# Mutating a minibinder against a HicB family antitoxin

The target is a bacterial type II toxin-antitoxin system HicB family antitoxin.

Target sequence: MRLVYRVEFETDPKTGQVTAKLPSLNHTADFGDTAEEAVANLRELAAGFVEVLLNEGKAVPPSDATGGGGVFLALEIKEGKRRRRAMSNRRARK

Starting binder sequence: MSEVDRAIARLVELFEKGDVSPVFRVLDAFDEEYPHEDSLRLLRALAEKAERLSERARKILQYAFNYMGSEEASQLGIEFARRFRR

A model of the two together, with the target as the first chain:
């Protein structure tokens, strides 16, 4: 499974620490001393989060459209050893 | 102590023992029984006990913050992560 999400960055002016965020993946966010480090950490966190969503049969937010420019993070996620049925994980809403 | 406070305490104990899996199902069950604001209280209580959690339980807690789907929960997850990766 391939997912693509737009990344938003914020830098703390006092420390220089960078936060990278995926608004379309539940605002998943991570940080680092540089944008490159923040994105690397965010990629690992986002991949793990999506894997748990899939393992529990929960909906995974759809990829963002990429035609408008900006920075995007691509995730390559293995769907496990067996096919999950194409059932809706969004039957109940919060 | 209220019923929701006892439920939170029991879930905190389960996280400390590593007995909370699958995590999103547990969170959904809690959110069905109690107001949504109590789910944030649960996550804050878990974060307060984070030094007692295993590394795996801390990772699962980080996913729980993301599962909540709000900027507030994500911010709590960042604050939590800062305590343990630096």
């Amino acid at each position: 499974m391939r997912l693509v999400y737009r990344v938003e960055f914020e830098t703390d002016p006092k420390t220089g620490q960078v936060t990278a965020k995926l608004p379309s993946l539940n605002h998943t966010a991570d940080f680092g001393d540089t944008a490159e480090e923040a994105v690397a950490n965010l990629r690992e966190l986002a991949a793990g989060f999506v894997e748990v969503l899939l393992n529990e049969g929960k909906a995974v937010p759809p990829s963002d459209a990429t035609g408008g420019g900006g920075v995007f993070l691509a995730l390559e996620i293995k769907e496990g050893k067996r096919r999950r049925r194409a059932m809706s994980n969004r039957r109940a809403r919060k | 102590m209220s019923e929701v406070d006892r439920a939170i305490a029991r879930l905190v104990e389960l996280f400390e023992k590593g007995d909370v899996s699958p995590v999103f199902r547990v969170l959904d069950a809690f959110d069905e029984e109690y107001p949504h604001e109590d789910s944030l209280r649960l996550l804050r209580a878990l974060a307060e006990k984070a030094e007692r959690l295993s590394e795996r339980a801390r990772k699962i807690l980080q996913y729980a913050f993301n599962y909540m789907g709000s900027e507030e929960a994500s911010q709590l997850g960042i604050e939590f992560a800062r305590r343990f990766r630096r």

All structures and binding outcomes here are computed predictions, not measurements.

## Asparagine 66 to aspartate

Should the binder's asparagine 66 become aspartate, predicted recognition of the target improves. In helix 4, both residues make a backbone hydrogen bond to target Asn26 and rest against Thr28 and Phe49. Aspartate adds a hydrogen bond to target Thr28, whose hydroxyl suits a carboxylate. This probably explains the gain, although contacts elsewhere also shift. The mutant becomes the running best.

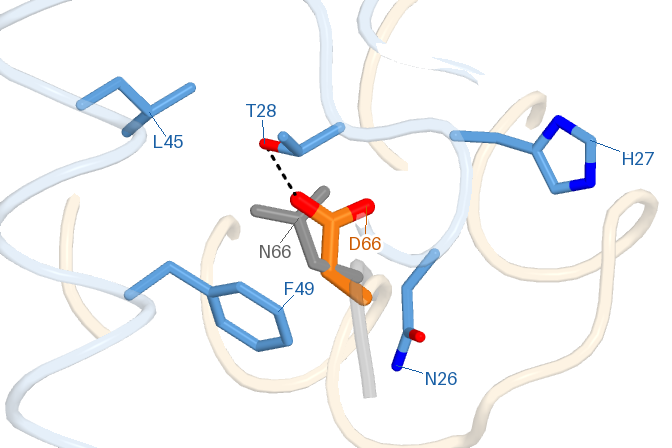
Asparagine 66 (gray) to aspartate (orange), with target residues including Asn26, Thr28 and Phe49 in blue. Here and below, any dashes link polar atoms that lie close in one sampled model; the text follows the consensus of the predictions, so the two can differ.

## Lysine 59 to arginine

Put simply, lysine 59 to arginine is predicted to make the binder stick far less tightly. The lysine, in helix 4, forms a salt bridge with target Glu44 and lies against Leu45. Arginine keeps the charge but finds no stable partner, suggesting that charge alone is insufficient. The running best stands.

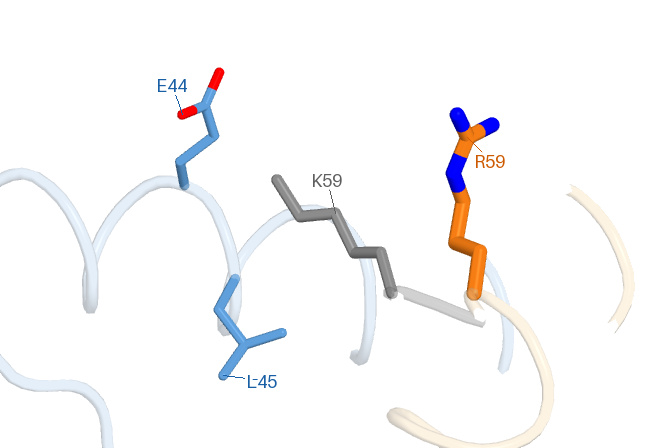
Lysine 59 to arginine, with target Glu44 and Leu45.

## Glutamine 62 to glutamate, glutamine 75 to alanine, arginine 86 to alanine

Together these mutations give a large predicted regression from the running best. Beforehand, binder Gln62 rests on target Leu45, while binder Gln75 and Arg86 graze target Lys21 and Gln17, respectively. The mutant cannot be placed reliably on the target and is dropped. A charge beside nonpolar Leu45 may be costly, but no mutation can be blamed individually.

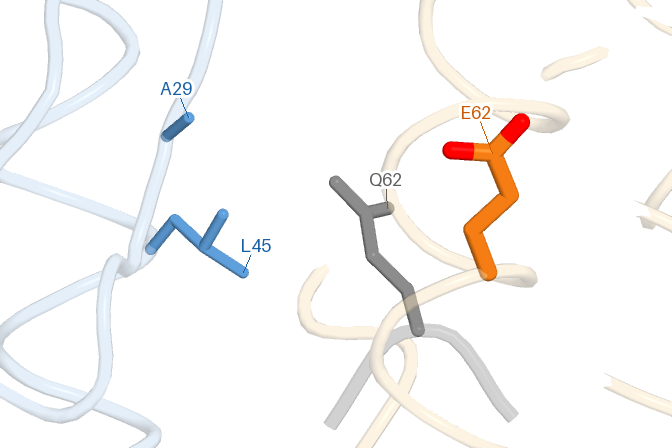
Glutamine 62 to glutamate, with target Ala29 and Leu45.

## Isoleucine 78 to leucine

Should isoleucine 78 become leucine, recognition is expected to improve. From helix 5, isoleucine touches target Ala29, whereas leucine also reaches Asp30. Branching farther from the backbone may fit this target strand better, even though binder Ala81 loses contact with target Phe31. The mutation is carried forward.

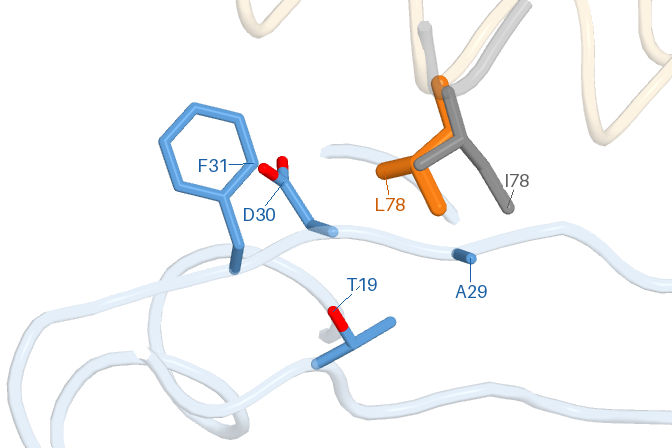
Isoleucine 78 to leucine, with target Ala29, Asp30 and Phe31.

## Alanine 7 to arginine, leucine 53 to tryptophan, lysine 59 to arginine

In short, these mutations make the modelled binder stick more tightly, and all three are kept. Binder positions 7, in helix 1, and 53, in a loop, have no lasting target contact before or after. Binder Lys59, which by now only brushes target Glu44, gives way to an arginine lying against target Leu45. The same mutation was harmful alone, so its value may depend on context, or the other two may supply the gain.

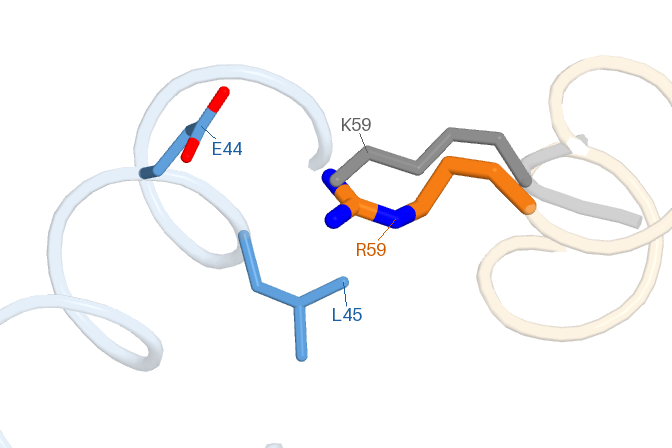
Lysine 59 to arginine, with target Glu44 and Leu45.

## Phenylalanine 24 to leucine, glutamate 71 to glutamine, arginine 82 to glutamine

This combination is a large computed step back from the running best and is discarded. Binder Leu24 loses the phenylalanine's contact with target Val52. Binder Gln71 stays against target His27 but cannot form the salt bridge to Lys21. Binder Gln82 keeps target Gln17 and Phe31 but gives up the hydrogen bond to Thr19. Any of these losses could contribute.

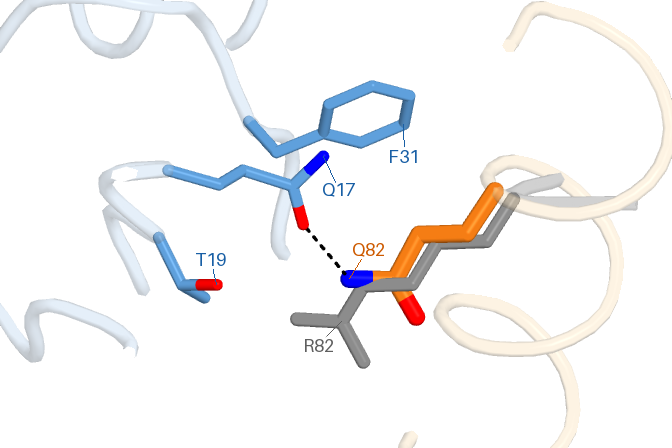
Arginine 82 to glutamine, with target Gln17, Thr19 and Phe31.

## Arginine 41 to glutamate, arginine 59 to lysine, aspartate 66 to tyrosine

Should these mutations be made, predicted recognition deteriorates sharply. Binder position 41, in helix 3, remains without a steady partner, and position 59 loses target Leu45. Binder Tyr66 reaches that leucine and hydrogen bonds to the backbone of target Ala29, but sacrifices the bond to Thr28. Neighboring contacts rearrange, perhaps to accommodate the ring, although the three effects cannot be separated. None is kept.

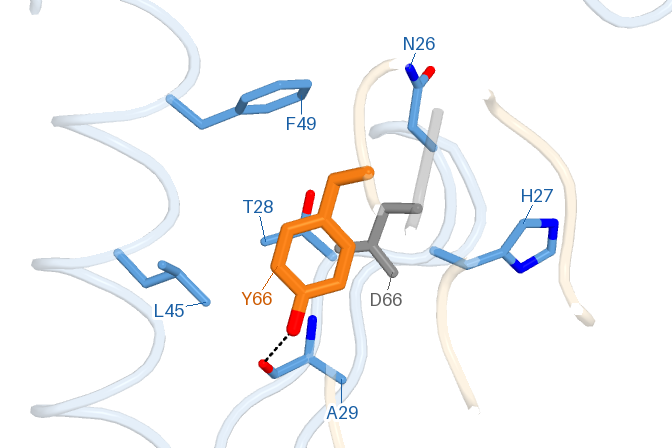
Aspartate 66 to tyrosine, with target Thr28, Ala29, Leu45 and Phe49.

## Aspartate 28 to proline

Put simply, aspartate 28 to proline loosens predicted binding, and it is not retained. The aspartate, in helix 2, forms a salt bridge with target Lys58, while proline makes no lasting contact. Proline also lacks the amide hydrogen that a helix uses, so the cost may lie in the backbone.

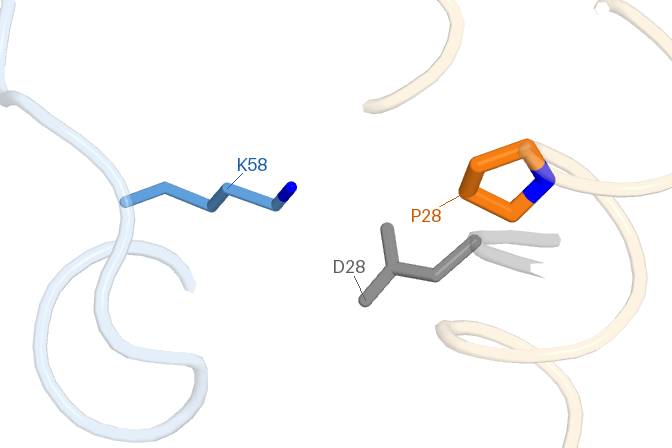
Aspartate 28 to proline, with target Lys58.

## Tyrosine 63 to phenylalanine

For tyrosine 63 to phenylalanine, the prediction is essentially no change from the running best. Either ring extends from helix 4 onto target Leu45, Gly48, Phe49 and Val52. This nonpolar helical face apparently has little use for the hydroxyl. Tyrosine stays.

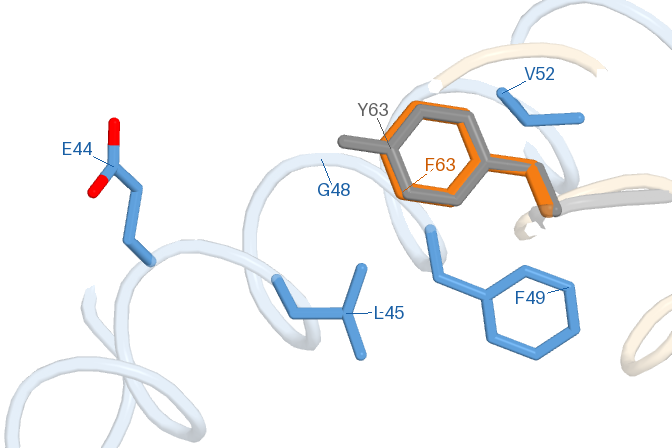
Tyrosine 63 to phenylalanine, with target Leu45, Gly48, Phe49 and Val52.

## Arginine 59 to methionine

Should arginine 59 become methionine, recognition is expected to deteriorate greatly. Although nonpolar, methionine does not keep the arginine's contact with target Leu45, and binder Tyr67 slips off target Glu56. Hydrophobicity alone seems insufficient here, though the contacts do not reveal why. Arginine stays.

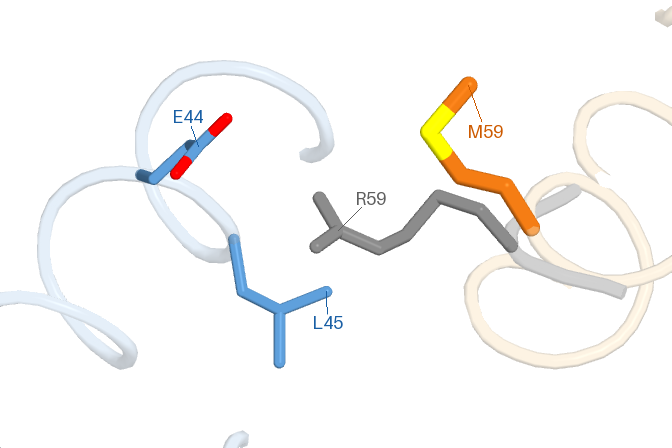
Arginine 59 to methionine, with target Glu44 and Leu45.

## Tyrosine 63 to leucine, serine 74 to glutamine, glutamine 75 to tryptophan

In plain terms, this mutant is predicted to stick far less tightly, and it is set aside. Binder Leu63 falls short of target Val52, which the ring reached. Binder Gln74 keeps target His27 but loses the serine's hydrogen bond to the Asn26 backbone, while binder position 75 remains unengaged. Binder Asp66 also loses its bond to target Thr28, and binder Glu71 parts from target Lys21 and His27. Added bulk may displace helix 5, but no single cause is isolated.

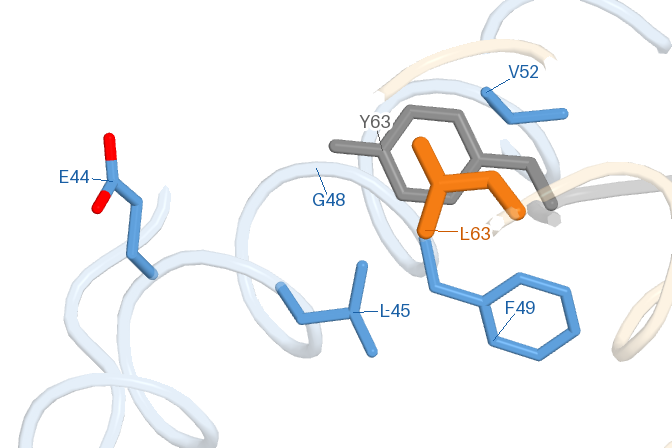
Tyrosine 63 to leucine, with target Leu45, Gly48, Phe49 and Val52.

## Glutamate 71 to isoleucine

Glutamate 71 to isoleucine is a large predicted regression from the running best. The glutamate, in helix 5, pairs with target Lys21 and leans on His27, whereas the mutant has no dependable bound structure. Isoleucine cannot complement the lysine's charge, a likely reason for the loss. Glutamate is retained.

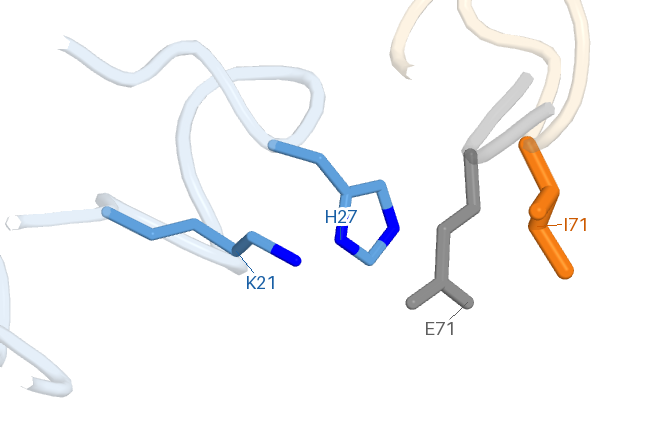
Glutamate 71 to isoleucine, overlaid on the earlier design's pose, with target Lys21 and His27.

## Arginine 86 to glutamine

Should arginine 86 become glutamine, predicted recognition continues much as before. At the binder's C terminus, neither side chain holds on to the target, which presumably explains the tolerance. The running best is unchanged.

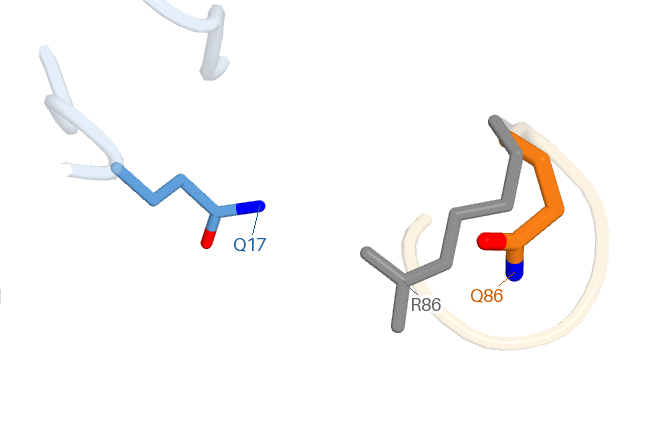
Arginine 86 to glutamine, with target Gln17.

## Phenylalanine 24 to leucine

Put simply, phenylalanine 24 to leucine makes the modelled binder stick much less tightly. From helix 2, the ring spans target Val52 and Glu56, but leucine touches only Glu56, which binder Tyr67 also releases. New contacts from binder Val20 and Ser21 do not compensate, suggesting that the ring's reach matters. This mutation alone could account for the decline of the earlier triple mutant containing it. Phenylalanine stays.

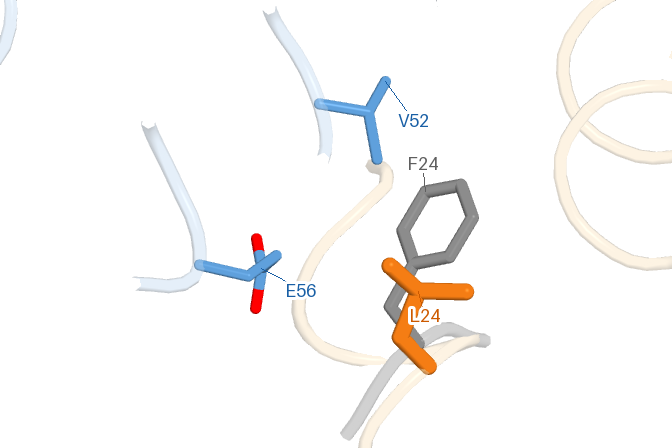
Phenylalanine 24 to leucine, with target Val52 and Glu56.

## Arginine 85 to methionine

Arginine 85 to methionine falls far behind the running best in predicted binding and is dropped. In the binder's terminal loop, arginine forms a salt bridge with target Asp30 and lies against Phe31. With methionine, the binder's placement becomes uncertain, suggesting that length without positive charge is not enough.

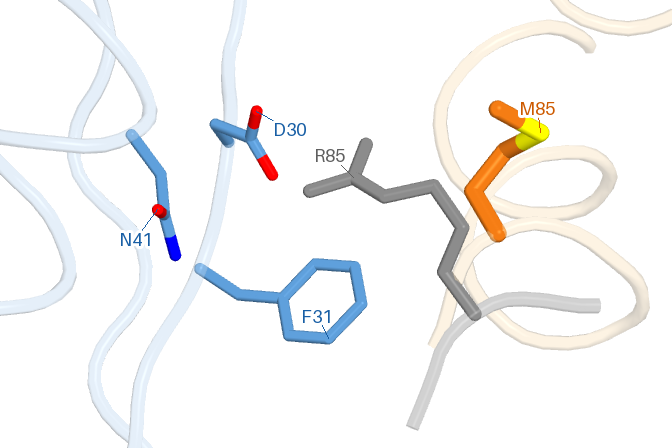
Arginine 85 to methionine, overlaid on the earlier design's pose, with target Asp30 and Phe31.

## Arginine 85 to glutamate

Should arginine 85 become glutamate, computed recognition deteriorates severely. Again no reliable complex emerges. Glutamate cannot replace the salt bridge to target Asp30 and may repel that residue. Arginine remains.

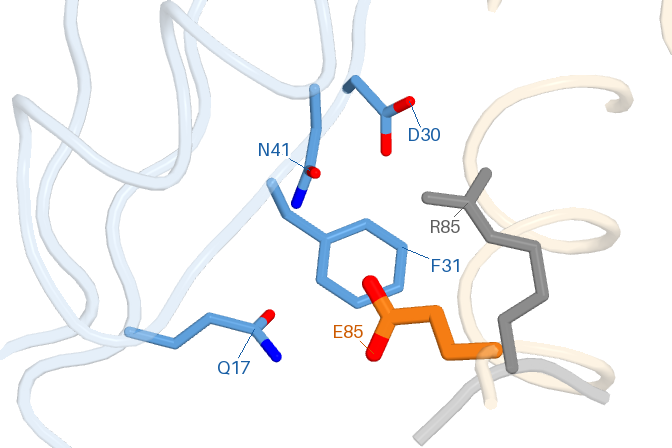
Arginine 85 to glutamate, overlaid on the earlier design's pose, with target Asp30 and Phe31.

## Aspartate 28 to asparagine

In short, aspartate 28 to asparagine is expected to leave the binder sticking about as before. The salt bridge to target Lys58 gives way to glancing contacts with Glu56 and Lys58. The bridge therefore seems dispensable, and the earlier proline penalty more likely reflects a disturbed helix. The running best keeps aspartate.

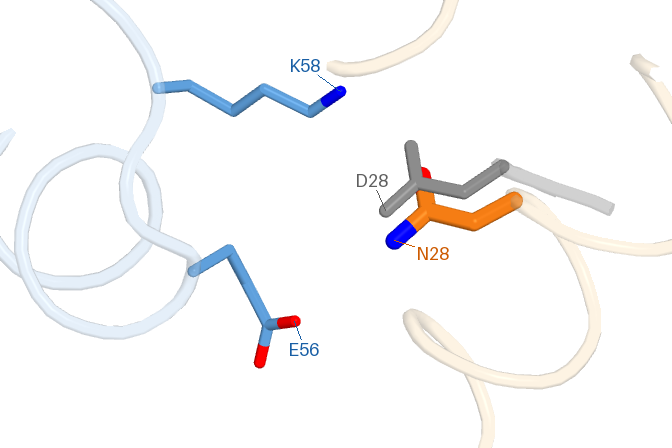
Aspartate 28 to asparagine, with target Glu56 and Lys58.

## Tyrosine 63 to asparagine, leucine 78 to serine, arginine 85 to alanine

These mutations bring a large predicted regression from the running best and are not kept. They remove the ring covering the target's nonpolar helical face, the leucine against target Ala29 and Asp30, and the charge paired with Asp30. The mutant has no trustworthy bound arrangement, and each mutation's share of the loss is unknown.

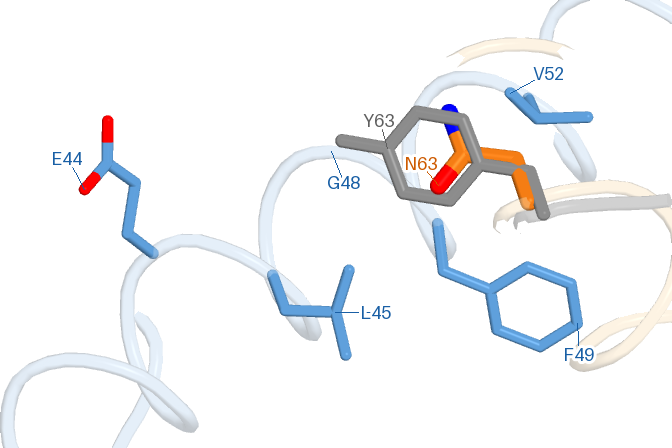
Tyrosine 63 to asparagine, overlaid on the earlier design's pose, with target Leu45, Gly48, Phe49 and Val52.

## The final design and what the target asks of a binder

The overall best design carries alanine 7 to arginine, leucine 53 to tryptophan, lysine 59 to arginine, asparagine 66 to aspartate and isoleucine 78 to leucine. It is predicted to bind far better than the start, with a confidently modelled interface.

Final binder sequence: MSEVDRRIARLVELFEKGDVSPVFRVLDAFDEEYPHEDSLRLLRALAEKAERWSERARRILQYAFDYMGSEEASQLGLEFARRFRR

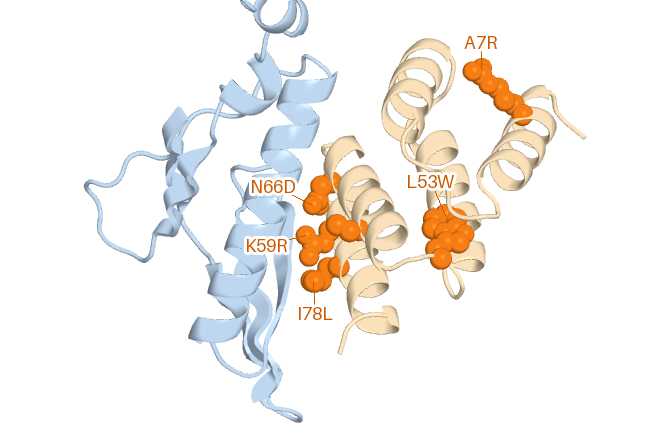
The final complex, with the target pale blue, the binder pale orange and side chains that differ from the start as orange spheres.

Against the target's helical face, the predictions favor aromatic side chains: phenylalanine at binder position 24, reaching target Val52, and tyrosine or phenylalanine at binder position 63. Binder Gln62 and Arg59 rest on target Leu45, although the preference for arginine depends on context. Binder Tyr67 contacts target Leu53, Glu56 and Lys58 but is itself untested.

Along the target's strands, the predictions favor matched polar partners: binder Asp66 for target Thr28, binder Glu71 for target Lys21, and binder Arg85 for target Asp30. Leucine is preferred to isoleucine at binder position 78. Binder Ser74 and Arg82 add hydrogen bonds, though they are tested only in combinations.

The predictions tolerate asparagine at binder position 28 and glutamine at 86. They disfavor leucine at 24, proline at 28, methionine at 59, a nonpolar replacement for the charge at 71, and removal or reversal of the charge at 85.